# Reading the interface of a minibinder with a MaoC family dehydratase

The binder covers a surface where the exposed edge of a β-strand runs beside helices and loops, mixing greasy patches with polar and acidic side chains. The target is a MaoC family dehydratase from Opitutae, possibly a single domain of it, and the binder has 67 residues.

Target sequence: MSDFSAYVQIGEGRFRERFGLDFEQFAVGQKFKHRPGVTLSQQDSRDECLDTLNQQMLHFDEQFAAHGEWKKCLMDSTLTTKVVLGMTWKTFAKRVQLLGFDEITLPKPTFGGDTLYAESEILEHAANADTPHAGRVKVRTHGMNQRGEVVAVLVWDALTARQGHDDFTRLNY

Starting binder: MKFEIEIKATSDRDDPLLLELLIEEVKSFSREMVRLAGSPKFTRSFVFRGPGYRFDVKVIYEDDDDD

In silico complex, binder last:
Amino acid sequence: MSDFSAYVQIGEGRFRERFGLDFEQFAVGQKFKHRPGVTLSQQDSRDECLDTLNQQMLHFDEQFAAHGEWKKCLMDSTLTTKVVLGMTWKTFAKRVQLLGFDEITLPKPTFGGDTLYAESEILEHAANADTPHAGRVKVRTHGMNQRGEVVAVLVWDALTARQGHDDFTRLNY
Amino acid sequence: MKFEIEIKATSDRDDPLLLELLIEEVKSFSREMVRLAGSPKFTRSFVFRGPGYRFDVKVIYEDDDDD
Repeated sequence: MSDFSAYVQIGEGRFRERFGLDFEQFAVGQKFKHRPGVTLSQQDSRDECLDTLNQQMLHFDEQFAAHGEWKKCLMDSTLTTKVVLGMTWKTFAKRVQLLGFDEITLPKPTFGGDTLYAESEILEHAANADTPHAGRVKVRTHGMNQRGEVVAVLVWDALTARQGHDDFTRLNY
Repeated sequence: MKFEIEIKATSDRDDPLLLELLIEEVKSFSREMVRLAGSPKFTRSFVFRGPGYRFDVKVIYEDDDDD
């Protein structure tokens, strides 16, 4: 594999980072391993709760949570979802618009101290008549913890820029 | 402005407080989808699920003002 696959030449001896894949580079059935992983703390979850005014005791209060099913605070599911989706950024950086989710499944809880990893599979690849310079890609993303357990399954779709129509190219970023 | 979240919950869990907290998370996911869509009209159905619970959710947003 060429070391320059991560960079685009922009002049003699000058390079910039390559940001994501064009719509045309995606195909149904492709699988992507996303890195790095992210180690979360329970403080990350409390910060998310405070930022969203989410006062769910199972995410925030260890004394209350000690009486619950898991005997400790859970990671806020919105944080877990955000982190897992965010790990896909380098692959899908040319996303013009996130269209939404079809599925958010949280098979197992996440706790402070867990490390999350992500991988994705392309489920659908289609032109979008209303957006000639971007196409629709549907993706299934799995979030896994350090024990190999699936903690999130996200099915989402987005418009992705066609070759040459991403903002990185248009703005000479 | 119209913002509706229709939730159909199925659960074999016997923890009503947990189910109430999960409903708040469904509301958060729904709000976020509308925000990210950035459209004056947005309708989307999704499933939120985990061990022993399933929420079938329909989100309808319409910014119907005439500004």

Initially, the binder's second strand pairs with the target's backbone from Asp102 to Leu106, while its first helix lies across the target's Gln56, Ser77, Thr78 and Leu98. Each candidate adds mutations to the best binder so far, called the parent, and is compared with it. All structures and binding effects here are computed, and none is measured.

## 1. E20A and A37V

If E20A and A37V are made, binding is predicted to improve. Both sit in the binder's first helix, where position 20 has no steady target contact either way. Val37 keeps alanine's backbone hydrogen bond to the target's Gln97 and adds packing against Leu98, a plausible benefit of a larger nonpolar side chain. The binder's Leu21 also reaches the target's Phe64, and its Glu25 gains contacts with the target's Asn54 and His59. Both mutations are carried forward.

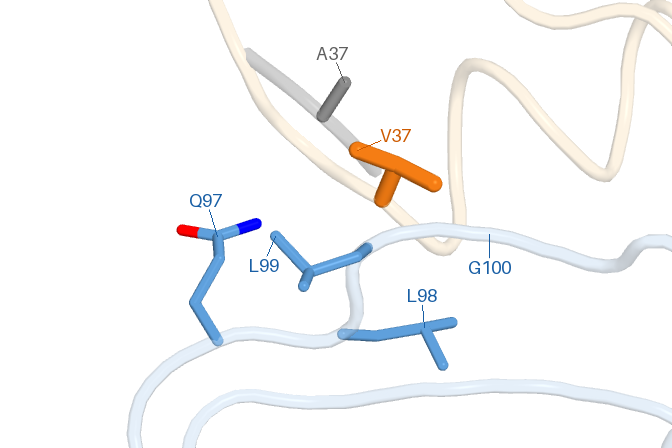
A37V beside the target's Gln97, Leu98 and Leu99, with the old side chain gray, the new one orange and target residues blue. Here and below, any dashes link polar atoms that lie close in one sampled model; the text goes by what most predictions agree on, which may be fewer bonds.

## 2. K8E and F29N

With K8E and F29N applied, predicted binding is greatly reduced, and the binder has no reliable placement. Its Lys8, in the first strand, has no steady target contact in the parent, whereas its helical Phe29 rests on the target's Thr78, Thr81, Phe101 and Ile104. The charge reversal and the loss of the ring cannot be judged separately here. The parent stays.

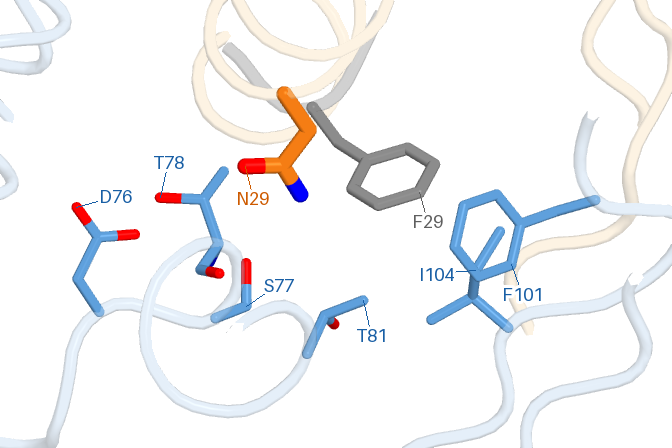
F29N overlaid on the parent's pose, near the target's Thr78, Thr81, Phe101 and Ile104.

## 3. F29N, E32L and S45N

The sequence containing F29N, E32L and S45N is predicted to bind more tightly. The binder's Asn29 hydrogen-bonds to the target's Ser77 and Thr81 while still touching Thr78 and Ile104, so asparagine can suit this hydroxyl-rich patch, at least in this company.

One helical turn along, Leu32 packs against the target's Thr78 and Thr81. The glutamate it replaces has a salt bridge to the target's Lys82 but also lies near the like-charged Glu48. The binder's strand position 45 only grazes the target before and after, while its Leu36 shifts from the target's Lys82 to Leu98 and Phe101. All three mutations are kept, with the credit undivided.

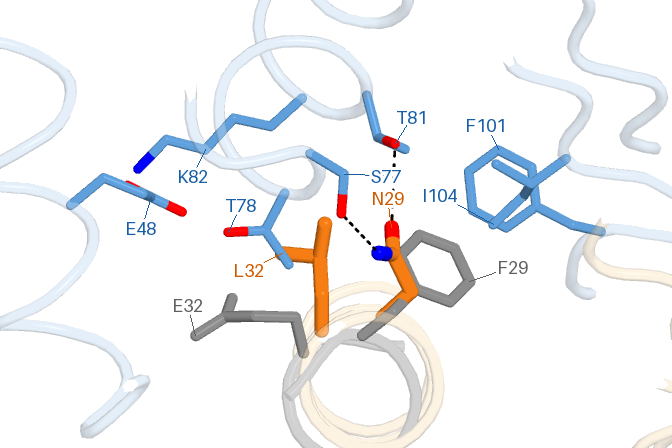
F29N and E32L among the target's Glu48, Ser77, Thr78, Thr81, Lys82 and Ile104.

## 4. L32Y and R44L

Should L32Y and R44L be adopted, the target is expected to be held far more weakly, and no dependable complex emerges. The parent's Arg44, on the second strand, forms salt bridges with the target's Asp102 and Asp157 and hydrogen-bonds to the backbone of Leu99 and Phe101. A leucine side chain can do neither. Tyr32 may also crowd the target's Thr78 and Thr81. Neither mutation is kept.

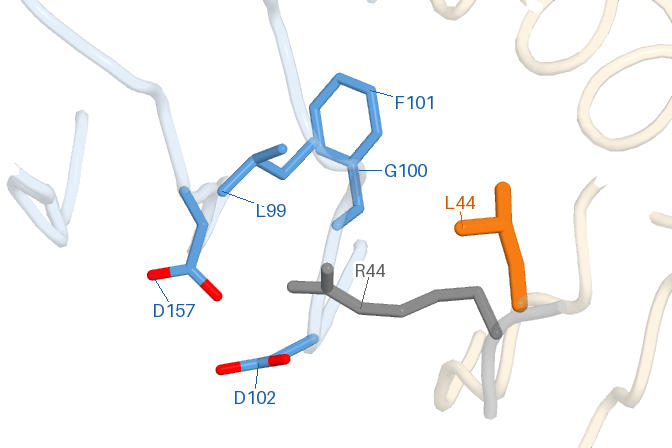
R44L near the target's Leu99, Phe101, Asp102 and Asp157.

## 5. R13L and L32A

The computed verdict on R13L and L32A is reduced binding. Leu13, in a binder loop, loses arginine's salt bridge to the target's Glu69. Ala32 only brushes the target's Thr78 and Lys82, giving up leucine's packing, and the binder's Leu36 loses the target's Phe101. Either the lost charge pair or the thinner packing could be responsible. The parent stays.

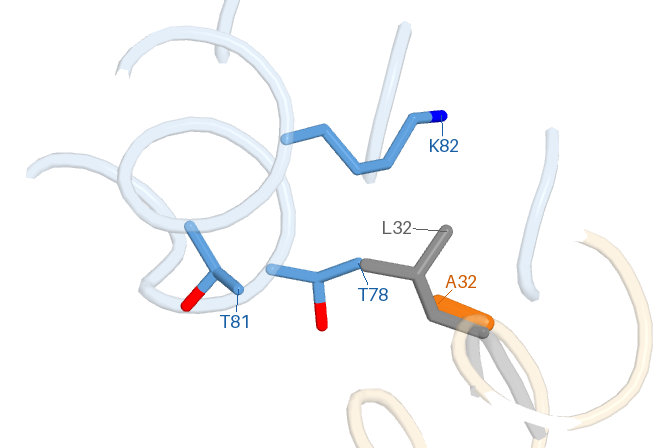
L32A beside the target's Thr78, Thr81 and Lys82.

## 6. R44E and F48R

R44E and F48R on this target: probable severe impairment of binding, with no trustworthy pose. Glu44 would put a negative charge beside the target's Asp102 and Asp157, where arginine supplies a positive one. Further along the binder's strand, Arg48 would bring charge to the target's nonpolar Ile104 and Leu106, which Phe48 covers. Both look mismatched, and both are dropped.

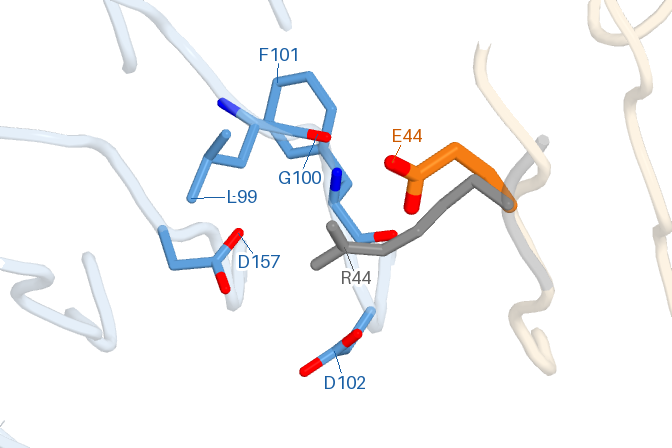
R44E overlaid on the parent's pose, near the target's Asp102 and Asp157.

## 7. N45Y and F48Q

If N45Y and F48Q are made, predicted binding is badly compromised and the binder's position becomes uncertain. Its Asn45 hardly meets the target, so the likelier cause is the exchange of Phe48 for a polar amide against the target's Ile104 and Leu106, although the tyrosine cannot be cleared. The parent stays.

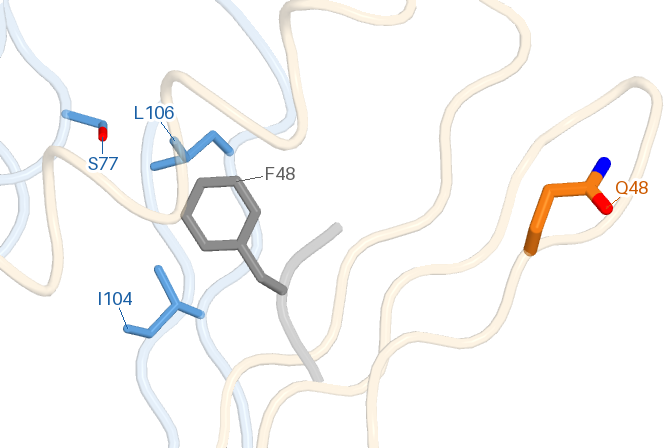
F48Q overlaid on the parent's pose, near the target's Ser77, Ile104 and Leu106.

## 8. R13Y and R49W

With R13Y and R49W applied, modelled binding falls sharply, leaving no credible pose. The parent's Arg13 pairs with the target's Glu69. Its Arg49 pairs with the target's Glu103 and hydrogen-bonds to Thr105, while joining the strands through its backbone. Aromatic rings cannot replace either salt bridge, which may explain the result. Neither mutation is kept.

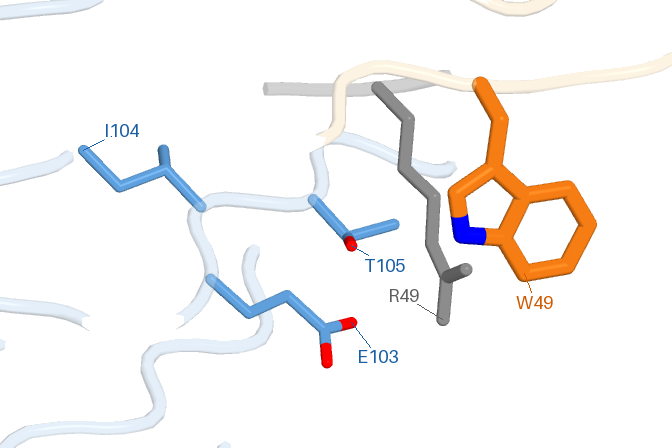
R49W overlaid on the parent's pose, near the target's Glu103, Ile104 and Thr105.

## 9. L21Q and S28A

The sequence containing L21Q and S28A is expected to bind more tightly. In the binder's helix, Leu21 packs against the target's Gln56 and Leu58. Gln21 keeps the packing on Gln56 and adds a backbone hydrogen bond to it, and the binder's Glu25 gains a hydrogen bond to that residue too. Position 28 only skims the target's Asn54 and Thr78 as serine or alanine. The richer polar network may help, as may alanine's preference for helices. Both mutations enter the parent.

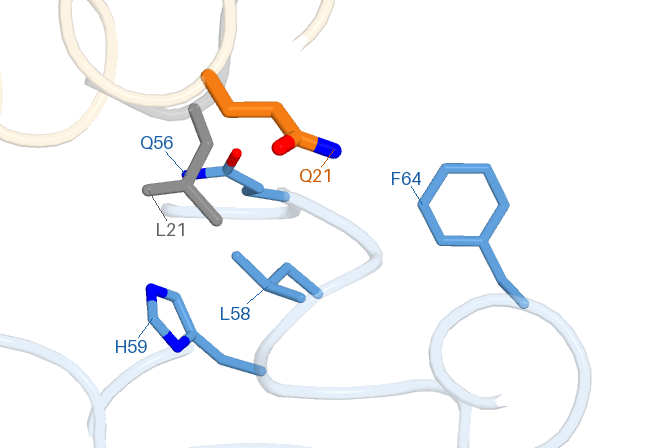
L21Q beside the target's Gln56, Leu58, His59 and Phe64.

## 10. R44L and F46R

Should R44L and F46R be adopted, the predicted hold on the target is much weaker, with no settled placement. Leu44 again removes the binder's partner for the target's Asp102 and Asp157. Arg46 offers a positive charge nearby but sacrifices the ring that lies on the target's Asp102 and Ile104. Moving the charge along the strand apparently does not compensate, and the parent stays.

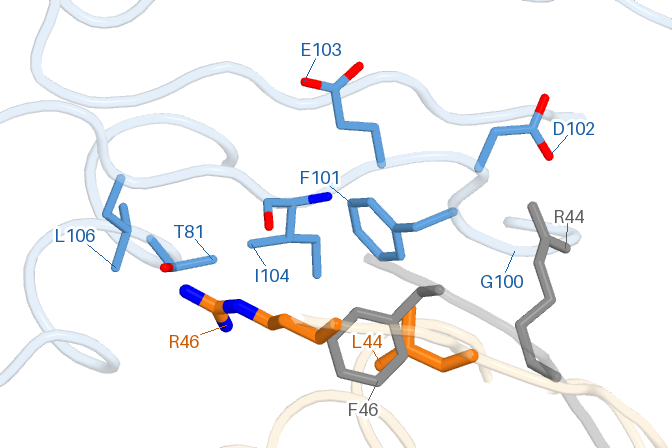
R44L and F46R near the target's Gly100, Phe101, Asp102 and Ile104.

## 11. R44W and P51Y

The computed verdict on R44W and P51Y is greatly reduced binding, without a convincing complex. Trp44 is large but uncharged, so it cannot reproduce arginine's salt bridges. Tyr51 replaces a binder loop proline that rests on the target's Pro107, and may alter the loop's shape. Both are discarded.

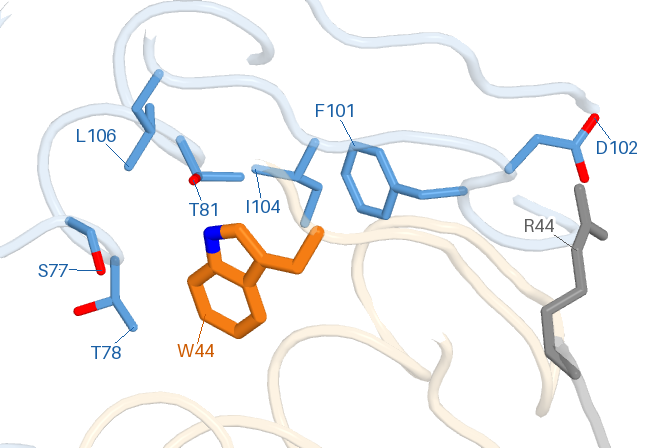
R44W overlaid on the parent's pose, near the target's Phe101, Asp102 and Ile104.

## 12. R44H and F48E

R44H and F48E on this target: a probable large loss of binding. The binder's His44 packs against the target's Gly100 and Phe101 and keeps a hydrogen bond to the Phe101 backbone. Shorter and mostly neutral, it loses the salt bridges and the bond to the target's Leu99. Glu48 makes only glancing contact with the target's Ile104 and Leu106. Charge pairing and nonpolar cover are lost together, and the parent stays.

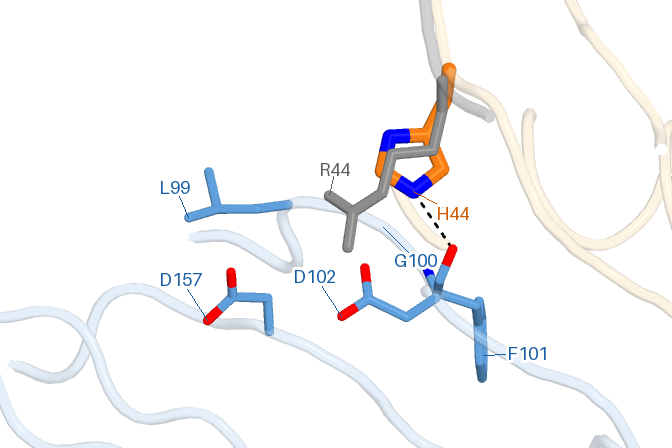
R44H beside the target's Leu99, Gly100, Phe101, Asp102 and Asp157.

## 13. L18D, R35M and F42Q

If L18D, R35M and F42Q are made, binding is predicted to suffer heavily, and no reliable pose is found. The parent's helical Leu18 and Arg35 just graze the target's Glu69 and Thr52, respectively, and its strand residue Phe42 packs on the target's Gly100. These modest contacts do not readily explain the outcome, though losing two hydrophobic residues might unsettle the binder's own fold. None is kept.

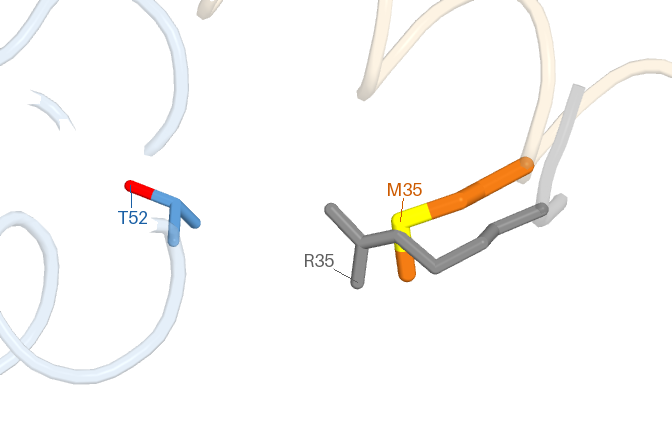
R35M near the target's Thr52.

## 14. T10S and G50S

With T10S and G50S applied, predicted binding is enhanced. Position 10, in the binder's first strand, has no steady target contact, and position 50, in its second, barely reaches the target's Leu106 before or after. The only new feature puts the binder's Asp15 near the target's like-charged Glu69, so the contacts do not account for the gain. Both mutations are carried forward.

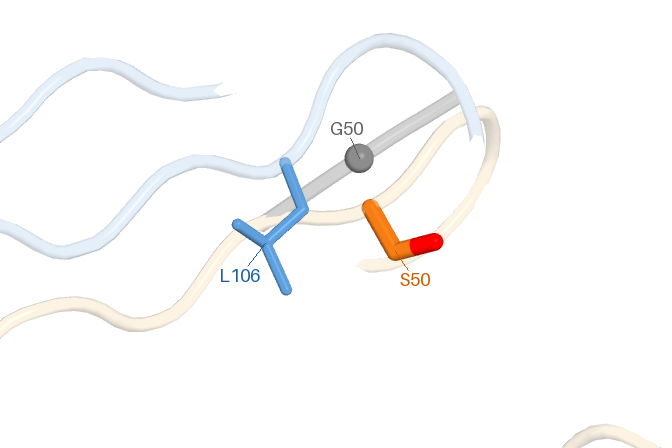
G50S near the target's Leu106.

## 15. M33V, V37K and V47I

The sequence containing M33V, V37K and V47I is predicted to bind far more loosely, with no dependable placement. In the binder's helix, Val33 shortens a side chain lying on the target's Gly100 and Phe101, and Lys37 puts charge where valine meets the target's Leu98. Position 47 pairs with the target's Asp102 and Ile104 through its backbone, which isoleucine should still allow. The helix mutations are thus the likelier causes. The parent stays.

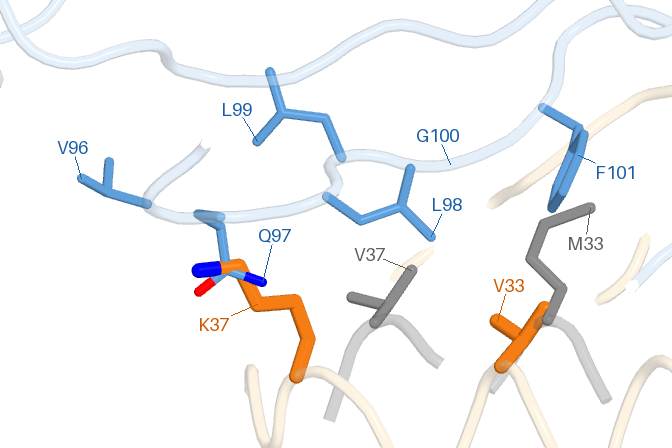
V37K and M33V overlaid on the parent's pose, near the target's Gln97, Leu98, Gly100 and Phe101.

## 16. F46Y and F48P

Should F46Y and F48P be adopted, the target is expected to be held far more weakly, and the pose is unresolved. The binder's Tyr46 adds a hydroxyl to the ring lying on the target's Asp102 and Ile104. Pro48 removes the ring covering the target's Ile104 and Leu106, and proline could distort the strand between the pairing residues Val47 and Arg49. Neither mutation is kept.

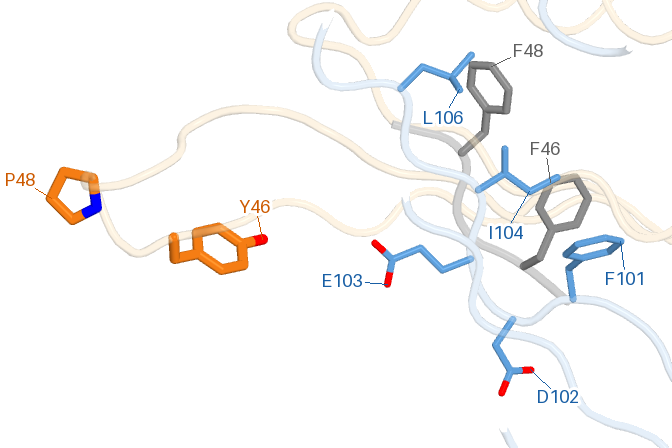
F46Y and F48P overlaid on the parent's pose, near the target's Asp102, Ile104 and Leu106.

## What this target wants

The best design is candidate 14, carrying T10S, E20A, L21Q, S28A, F29N, E32L, A37V, S45N and G50S. It is predicted to bind far better than the starting binder, with a confidently modelled interface.

Final binder: MKFEIEIKASSDRDDPLLLAQLIEEVKANSRLMVRLVGSPKFTRNFVFRSPGYRFDVKVIYEDDDDD

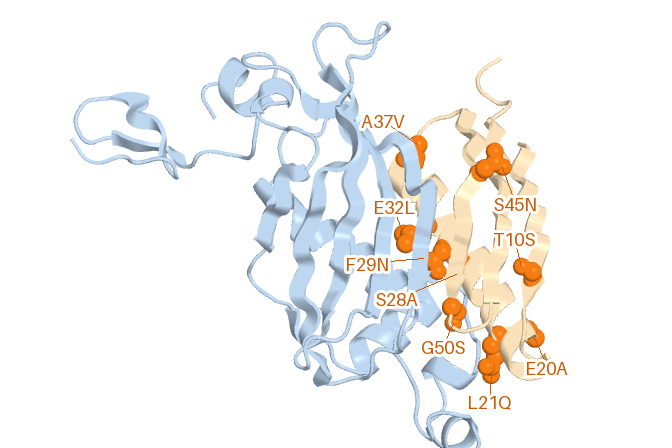
The final complex, with the target pale blue, the binder pale orange and side chains that differ from the start as orange spheres.

The predictions favor a binder strand that pairs with the target's edge through the backbones of Val47 and Arg49. That strand presents Arg44 to the target's Asp102 and Asp157, and lays Phe46 and Phe48 over the target's Ile104, with Phe48 also covering Leu106. Every candidate replacing Arg44 or Phe48 fares far worse in the predictions, though always alongside another mutation.

Along the binder's helix, the predictions favor polar Gln21, Glu25 and Asn29 facing the target's Gln56, Ser77 and Thr81. Nonpolar Leu32, Met33, Leu36 and Val37 then cover the target's Thr78, Phe101 and Leu98. The favored designs also keep the binder's Arg13 opposite the target's Glu69.

The predictions argue against removing these arginines, placing polar or charged side chains on the nonpolar patches, and putting proline in the pairing strand. Since every mutation is tested in company, the case for any single one remains an inference.